# Side-chain substitutions in a minibinder against a DUF302 domain-containing protein

Target, a DUF302 domain-containing protein: MSQLKRRVDLGFDEAIEKVTGTLKEQGFGVLTEIAVHDVLKKKIDVDFRRYQILGACNPKLAHRALSAQLEVGTLLPCNVVVYEDDGATVISAVDPEQMLPGDSEELKSLAAEVREQLAKAVAAV

Starting binder: NPRFIALTERLGRIVKRAAERIEKFGALIRSGEADEEDRQNFRRAARDYKYDGKAHREAVRALRAQ

Modelled complex:
């Protein structure tokens, strides 16, 4: 839990800049971004804390996962969320070990590798 | 109220950093030396400055009312 989640004394947008960089250092490119607060305001006219969903992907690990099981694509890319918390910012990465379909030992080993890399990226912010 | 004071000080530090980053990336833009990442970081700093600046002013006002 604490390895995949941190609260940092950074502004929301600076935290996105930092974690995007530390994810890149671990081989994860940010392929998708959703500004949830903007979507909620535009679609249903509600105010929400600044909340970003980042879709992070390491292509080599994604290729291994999809080669092991095509349906893993329903769980990709790896989500990393960034949101405001009482003047600070929270960064929280998915735990891929909690998401695995079935009992594949190859996928379990891969999920542990991904988890370690995401934890390193979060810690390095 | 130590939690309220801590919030106010944290927001102040964030706003100060955002202002410094606006100046840094703004200088690169004005000089014509900015790449796309620098321009994106300017926009990020400007958003933090605007949003957290408002929150900081509200926190200071609330603290003074105590």
């Amino acid at each position: 839990m604490s390895q995949l989640k941190r609260r940092v004394d950074l502004g929301f947008d600076e935290a996105i800049e930092k974690v995007t960089g530390t994810l890149k250092e671990q081989g994860f490119g940010v392929l998708t971004e959703i500004a949830v607060h903007d979507v909620l305001k535009k679609k249903i006219d509600v105010d929400f804390r600044r909340y970003q969903i980042l879709g992070a992907c390491n292509p080599k690990l994604a290729h291994r996962a999809l080669s092991a099981q095509l349906e893993v694509g329903t769980l990709l890319p790896c989500n990393v969320v960034v949101y405001e918390d009482d003047g600070a910012t929270v960064i929280s990465a998915v735990d891929p070990e909690q998401m695995l379909p079935g009992d594949s030992e190859e996928l379990k080993s891969l999920a542990a590798e991904v988890r370690e890399q995401l934890a390193k990226a979060v810690a390095a912010v | 109220n130590p939690r309220f004071i801590a919030l106010t000080e944290r927001l102040g530090r964030i706003v100060k950093r955002a202002a410094e980053r606006i100046e840094k990336f703004g200088a690169l833009i004005r000089s014509g030396e900015a790449d796309e990442e620098d321009r994106q970081n300017f926009r990020r700093a400007a958003r933090d400055y605007k949003y957290d600046g408002k929150a900081h002013r509200e926190a200071v006002r609330a603290l003074r009312a105590q």

All structures and effects of substitutions described here are computed predictions, not measurements.

## Arginine 44 to alanine, tyrosine 51 to leucine

Problem: On the binder's second helix, Arg44 rests against target Asp13 and Glu17, while Tyr51 contacts target Arg50 and hydrogen-bonds to Glu84. Claim: this candidate and the starting design are predicted to bind about equally. True or false?

Solution: False; predicted binding is worse, so neither substitution is kept. The candidate cannot be placed reliably on the target. Both replacements are shorter and nonpolar, probably a poor match for this charged surface.

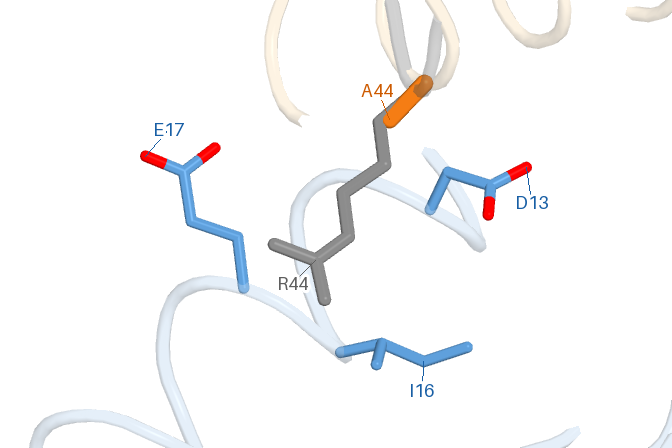
Arginine 44 to alanine, overlaid on the earlier pose, with the old side chain gray, the new one orange, and target Asp13, Ile16 and Glu17 blue. Only one of the repeated predictions is pictured each time, with dashes for its possible hydrogen bonds; the text follows the consensus of the predictions, so the two can differ.

## Arginine 47 to histidine, tyrosine 51 to glutamine

Problem: Binder Arg47 forms a salt bridge with target Asp13, one turn from where Tyr51 meets target Arg50 and Glu84. How do these substitutions affect predicted binding?

Solution: Negatively, and the starting design stays. No dependable pose emerges. Histidine, usually neutral, probably forfeits the salt bridge, and glutamine lacks tyrosine's ring for packing; either could be responsible.

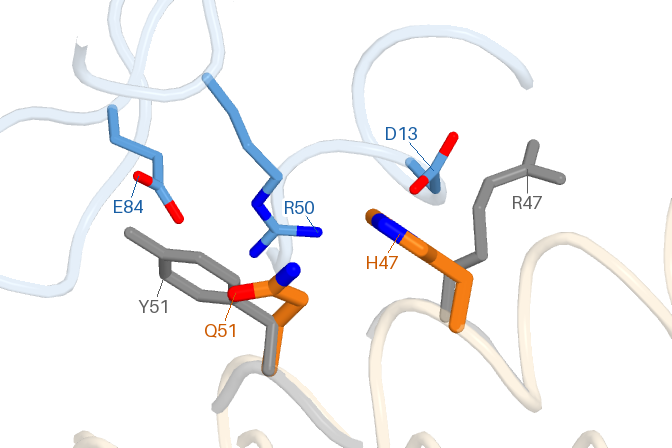
Arginine 47 to histidine and tyrosine 51 to glutamine, overlaid on the earlier pose beside target Asp13, Arg50 and Glu84.

## Isoleucine 14 to arginine, aspartate 52 to threonine

Problem: Ile14, on the binder's first helix, lies against target loop residues Asp9, Leu10 and Gly11. Binder Asp52 pairs with target Arg50. Should this candidate be considered a gain-of-binding variant?

Solution: No, it is predicted to lose binding and is dropped. Its placement is uncertain, but arginine may crowd the loop, and threonine cannot keep the salt bridge.

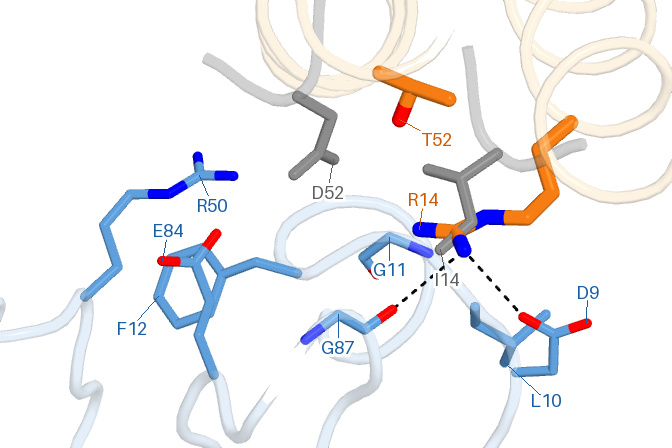
Isoleucine 14 to arginine and aspartate 52 to threonine, with target Asp9, Gly11, Arg50 and Glu84.

## Isoleucine 14 to histidine

Problem: Binder Ile14 touches target Asp9, Leu10 and Gly11 through a purely hydrocarbon side chain. Is the histidine variant predicted to be a stronger binder?

Solution: Yes, stronger, and it becomes the best design so far. His14 keeps that packing and adds hydrogen bonds to target Asp9 and the Gly87 backbone. These loops offer polar partners that isoleucine cannot use, which likely explains the gain.

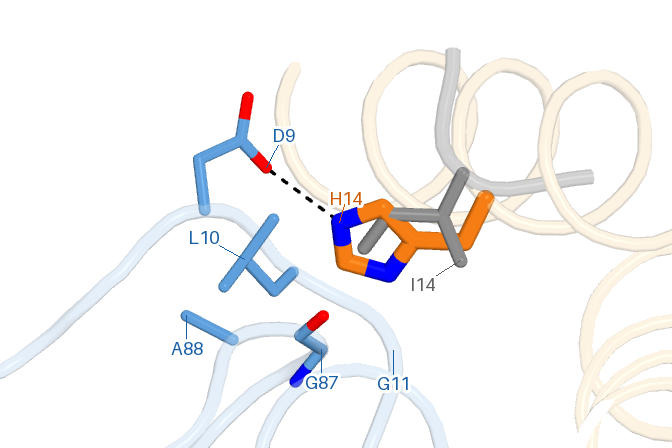
Isoleucine 14 to histidine, with target Asp9, Leu10, Gly11 and Gly87.

## Arginine 47 to tyrosine, aspartate 48 to asparagine

Problem: Binder Arg47 pairs with target Asp13. Binder Asp48 pairs with target Arg50 and hydrogen-bonds to the backbone of Phe12, Asp13 and Glu14, where a target helix begins. Do the substitutions make a better or a worse binder?

Solution: A far worse one is predicted, with no trustworthy pose, and both are discarded. Two salt bridges become impossible, and the backbone NH groups at a helix's start generally prefer aspartate to asparagine. Either loss may matter.

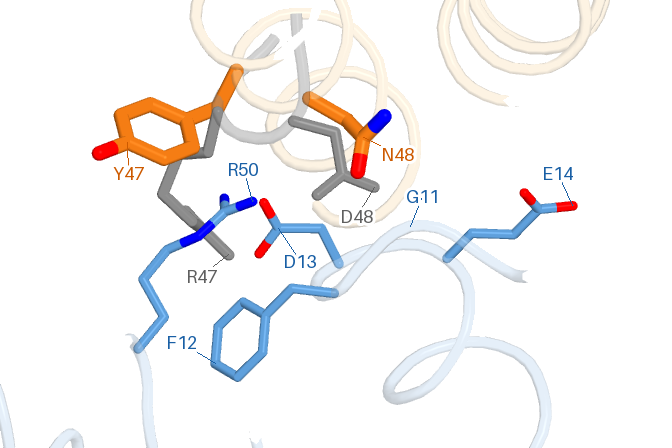
Arginine 47 to tyrosine and aspartate 48 to asparagine, with target Phe12, Asp13, Glu14 and Arg50.

## Arginine 13 to threonine

Problem: Arg13, on the binder's first helix, forms a salt bridge with target Asp9. Claim: the threonine variant and the best design so far bind about equally in prediction. True or false?

Solution: False; it is predicted to bind worse, so Arg13 stays. Thr13 makes no lasting target contact. Binder His14 also loses its hydrogen bond to target Asp9, and packing against target Asp86 and Ala88 is reduced. The salt bridge may steady neighboring contacts.

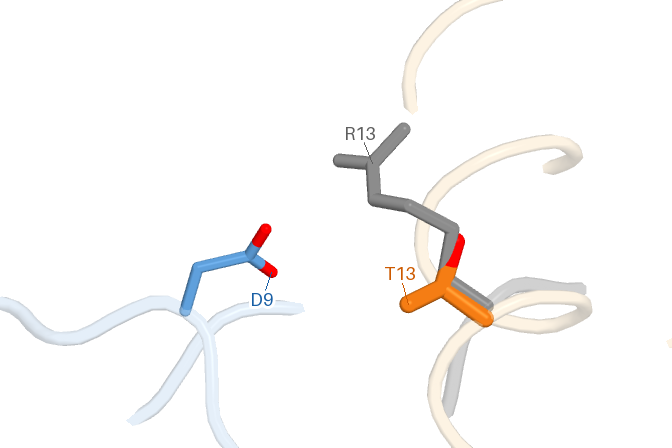
Arginine 13 to threonine, with target Asp9.

## Arginine 10 to histidine, arginine 44 to aspartate

Problem: Binder Arg10, on the first helix, pairs with target Asp86, hydrogen-bonds to its backbone and lies along Asp9, Gly87 and Ala88. Binder Arg44 contacts target Asp13 and Glu17. How is predicted binding affected?

Solution: Very negatively, and neither is retained. The complex cannot be modelled with confidence. Histidine probably falls short of target Asp86, while aspartate brings negative charge to an already acidic patch.

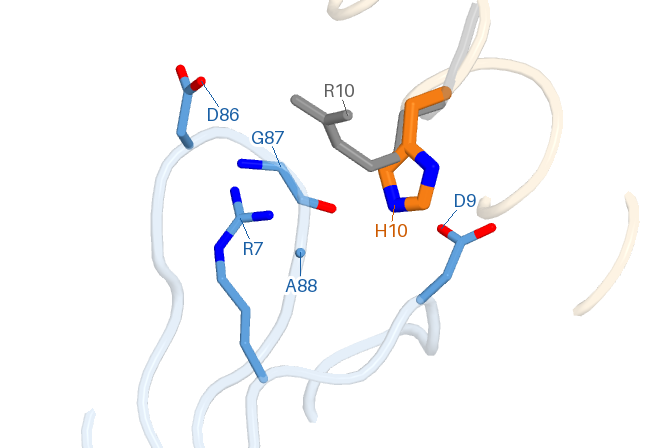
Arginine 10 to histidine, overlaid on the earlier pose beside target Asp9, Asp86, Gly87 and Ala88.

## Arginine 10 to asparagine, histidine 14 to tryptophan

Problem: Binder Arg10 pairs with target Asp86, and binder His14 hydrogen-bonds to target Asp9 and Gly87. Should this candidate count as a gain-of-binding variant?

Solution: No, it loses a great deal of predicted binding and is set aside. Without a reliable pose, the causes are conjecture: asparagine lacks arginine's charge and reach, and tryptophan may be too bulky between the loops.

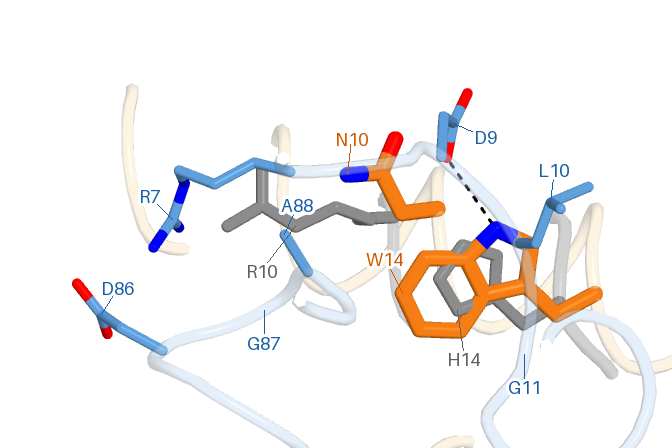
Arginine 10 to asparagine and histidine 14 to tryptophan, with target Asp9, Gly11, Asp86 and Gly87.

## Arginine 17 to leucine

Problem: Arg17, on the binder's first helix, forms a salt bridge with Glu14 on the target helix. Is the leucine variant a stronger binder?

Solution: No, it is predicted to be far weaker, with no clear placement, so Arg17 remains. This lone substitution shows that the position matters, most likely because leucine cannot balance the glutamate's charge.

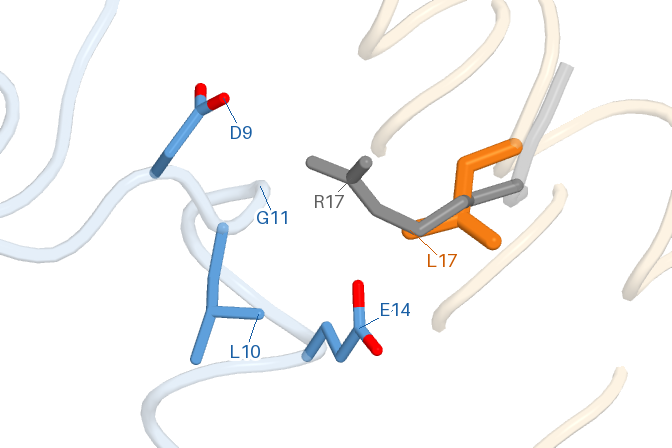
Arginine 17 to leucine, with target Asp9, Leu10, Gly11 and Glu14.

## Histidine 14 to arginine, arginine 17 to methionine

Problem: Binder His14 links target Asp9 and Gly87, while binder Arg17 pairs with target Glu14. Would you expect a better or a worse binder?

Solution: The prediction is a much worse binder of uncertain pose, and it is rejected. Methionine is long but uncharged, and an arginine one turn away apparently cannot compensate; it may itself fit poorly.

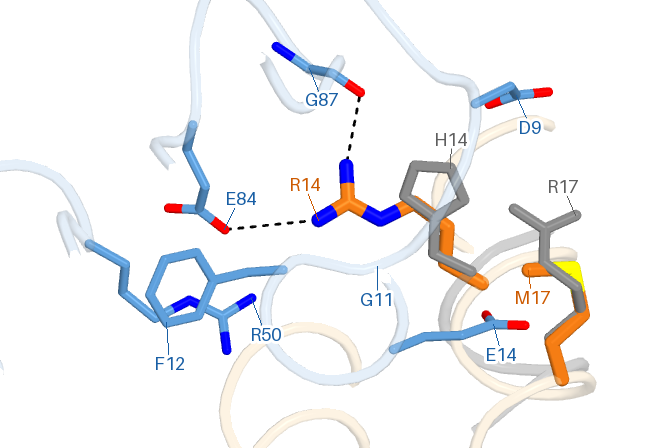
Histidine 14 to arginine and arginine 17 to methionine, with target Asp9, Gly11, Glu14 and Gly87.

## Histidine 14 to serine

Problem: Binder His14 covers target Asp9 through Gly11 and hydrogen-bonds to Asp9 and Gly87. Claim: the serine variant roughly matches the best design so far in predicted binding. True or false?

Solution: False; it fares worse and is dropped. Ser14 only grazes target Gly11, and a new salt bridge from binder Arg44 to target Glu33 does not make up the difference. Serine is polar but seems too short to span the loops.

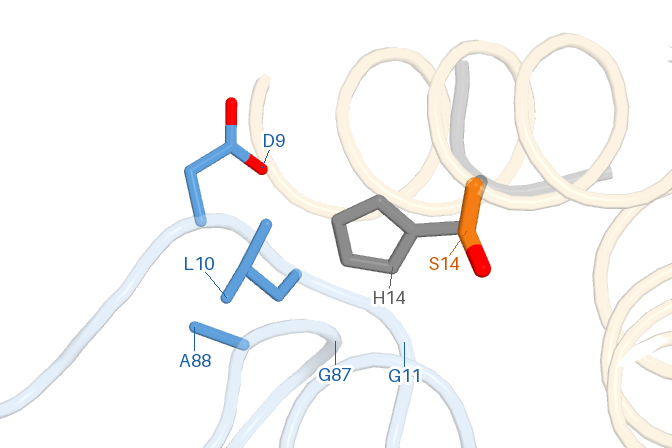
Histidine 14 to serine, with target Asp9, Gly11 and Gly87.

## Arginine 10 to alanine, arginine 21 to tyrosine

Problem: Binder Arg10 pairs with target Asp86. Farther along the same helix, Arg21 touches target Glu14 and pairs with Glu17. Is this a gain-of-binding variant?

Solution: No, predicted binding falls sharply, and both arginines stay. No convincing pose is found. Removing two salt bridges to an acidic surface is the likely cause, though their shares cannot be separated.

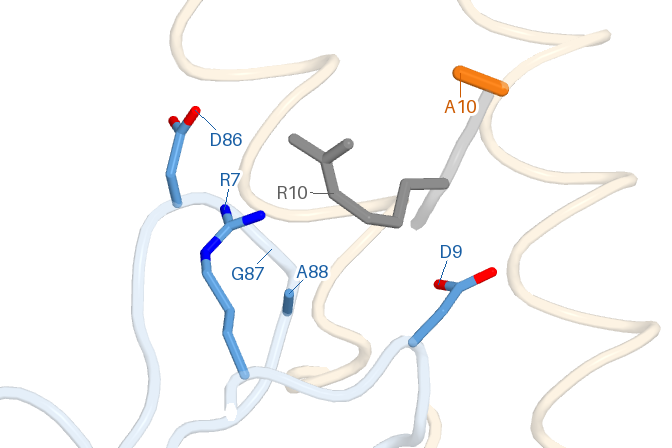
Arginine 10 to alanine, overlaid on the earlier pose beside target Asp9, Asp86, Gly87 and Ala88.

## Histidine 14 to tryptophan, glutamine 40 to asparagine

Problem: Binder His14 bonds to target Asp9 and Gly87, whereas Gln40, on the binder's second helix, just brushes target Glu33. Is this candidate a stronger binder?

Solution: No, it is modelled as far weaker and is discarded. Its pose is unresolved. Since Gln40 makes so little contact, tryptophan's bulk is the likelier cause, although it is not tested alone.

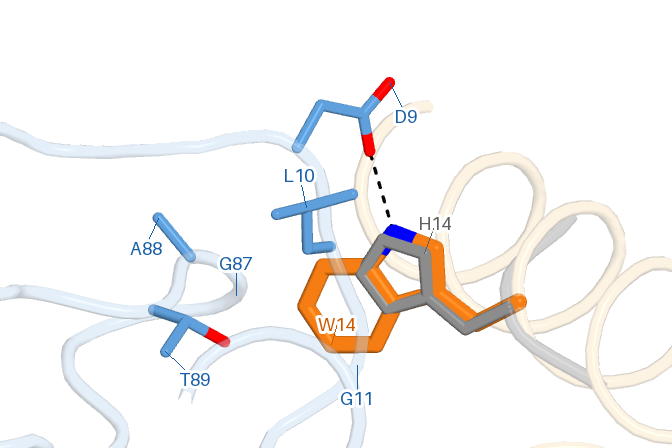
Histidine 14 to tryptophan, with target Asp9, Gly11, Gly87 and Ala88.

## Histidine 14 to asparagine, phenylalanine 25 to tyrosine

Problem: Binder His14 hydrogen-bonds to target Asp9 and Gly87, and Phe25, on the same helix, lightly touches target Glu17. Does this pair of substitutions give a better or a worse binder?

Solution: A better one is predicted, and both carry forward. Asn14 sits against target Gly11 and hydrogen-bonds to the Gly11 and Gly87 backbones. Tyr25, with its added hydroxyl, hydrogen-bonds to target Glu17. Elsewhere, binder Arg44 gains target Ile16 and Glu33 as partners, while binder Arg10 and Asp48 shed some contacts. Either substitution's hydrogen bonding could explain the gain.

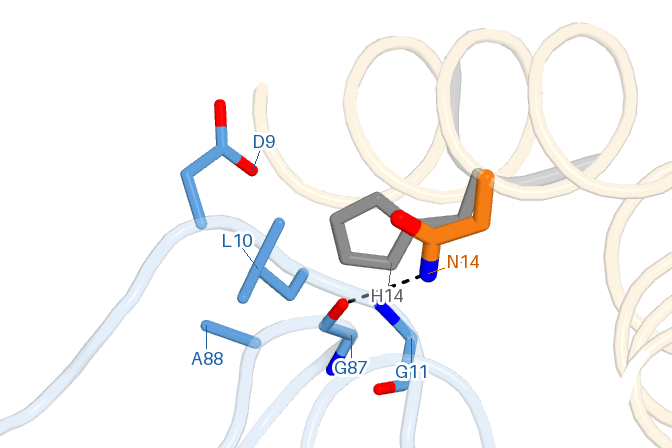
Histidine 14 to asparagine, with target Asp9, Gly11 and Gly87.

## Phenylalanine 4 to leucine, leucine 7 to histidine

Problem: Early in the binder's first helix, Phe4 has no consistent target contact and Leu7 leans on target Asp86. Claim: this candidate and the best design so far are predicted to bind about equally. True or false?

Solution: False; predicted binding improves, and both are kept. His7 hydrogen-bonds to the side chain and backbone of target Asp86, while Leu4 finds no partner and binder Arg44 leaves target Ile16. A polar group facing the aspartate plausibly helps, but an effect of Leu4 cannot be excluded.

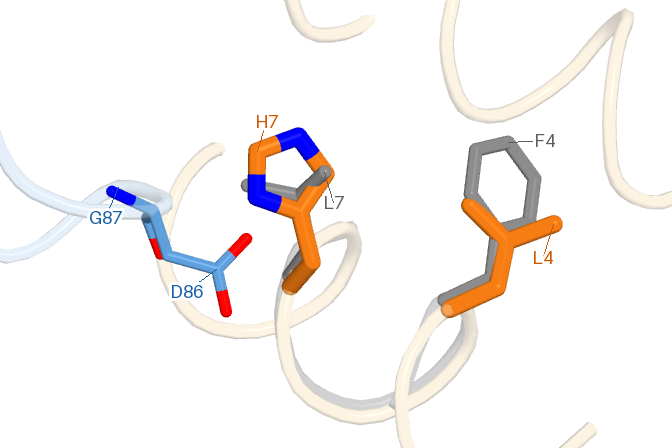
Phenylalanine 4 to leucine and leucine 7 to histidine, with target Asp86 and Gly87.

## Asparagine 14 to histidine, alanine 59 to serine

Problem: Binder Asn14 touches target Gly11 and hydrogen-bonds to the Gly87 backbone. Ala59, on the binder's second helix, has no regular target partner. How is predicted binding affected?

Solution: Negatively, so Asn14 and Ala59 remain. His14 recovers its earlier contacts, binder Asp48 regains target Gly11 and Phe12, and Ser59 stays unengaged. The contacts do not explain this decline.

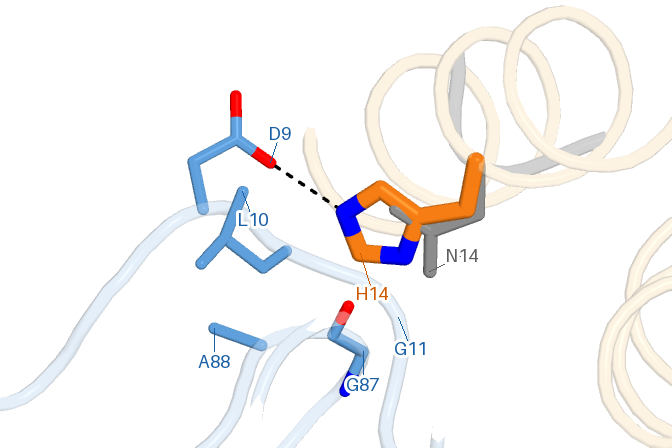
Asparagine 14 to histidine, with target Asp9, Leu10, Gly11 and Gly87.

## Glutamate 37 to arginine, glutamine 40 to phenylalanine

Problem: On the binder's second helix, Glu37 forms a salt bridge with target Lys24, and Gln40 skims target Glu33. Should this be considered a gain-of-binding variant?

Solution: No, the predicted loss is large, and neither is kept. Neither new side chain holds a target contact. Reversing the charge opposite Lys24 is a likely cause, though phenylalanine may contribute.

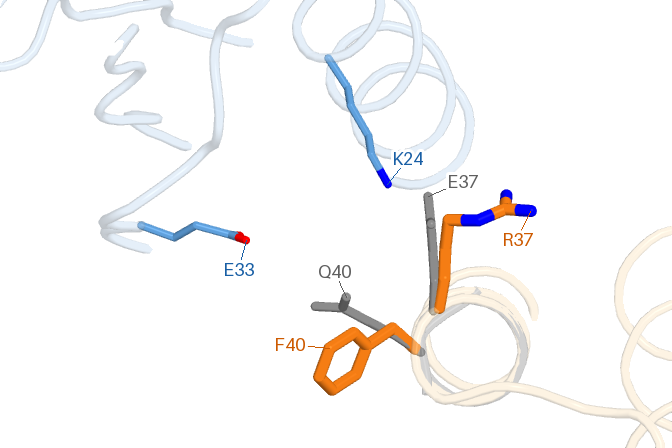
Glutamate 37 to arginine and glutamine 40 to phenylalanine, with target Lys24 and Glu33.

## The overall design and the target's preferences

Best design overall: NPRLIAHTERLGRNVKRAAERIEKYGALIRSGEADEEDRQNFRRAARDYKYDGKAHREAVRALRAQ

It carries phenylalanine 4 to leucine, leucine 7 to histidine, isoleucine 14 to asparagine and phenylalanine 25 to tyrosine. It is predicted to bind far better than the start, with a confidently modelled interface.

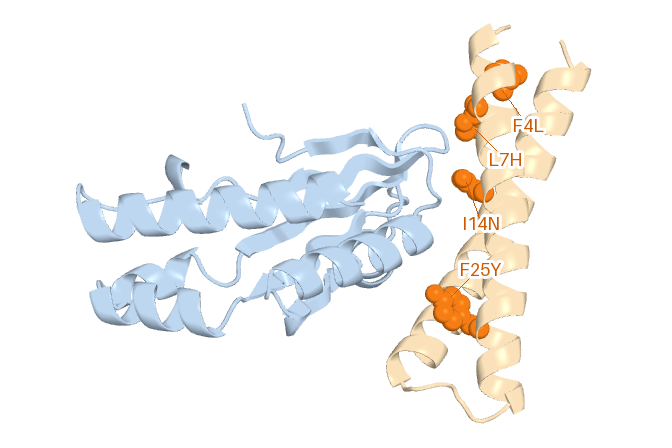
The final complex, with the target pale blue, the binder pale orange and side chains that differ from the start as orange spheres.

The predictions favor arginines facing this target's acidic residues. The evidence is clearest for binder Arg17, opposite target Glu14, and Arg13, opposite target Asp9. Support for binder Arg10, Arg21, Arg44 and Arg47 comes only from paired substitutions. The same holds for binder Tyr51 beside target Glu84, binder Asp48 and Asp52 beside target Arg50, and binder Glu37 beside target Lys24.

At binder position 14, they favor a medium-sized polar side chain, asparagine or histidine, that reaches the target's Gly87 backbone. Hydrogen-bond donors at binder positions 7 and 25, facing target Asp86 and Glu17, also accompany gains. They disfavor removing or reversing paired charges, shrinking position 14 to serine and, on paired evidence, filling it with tryptophan or arginine.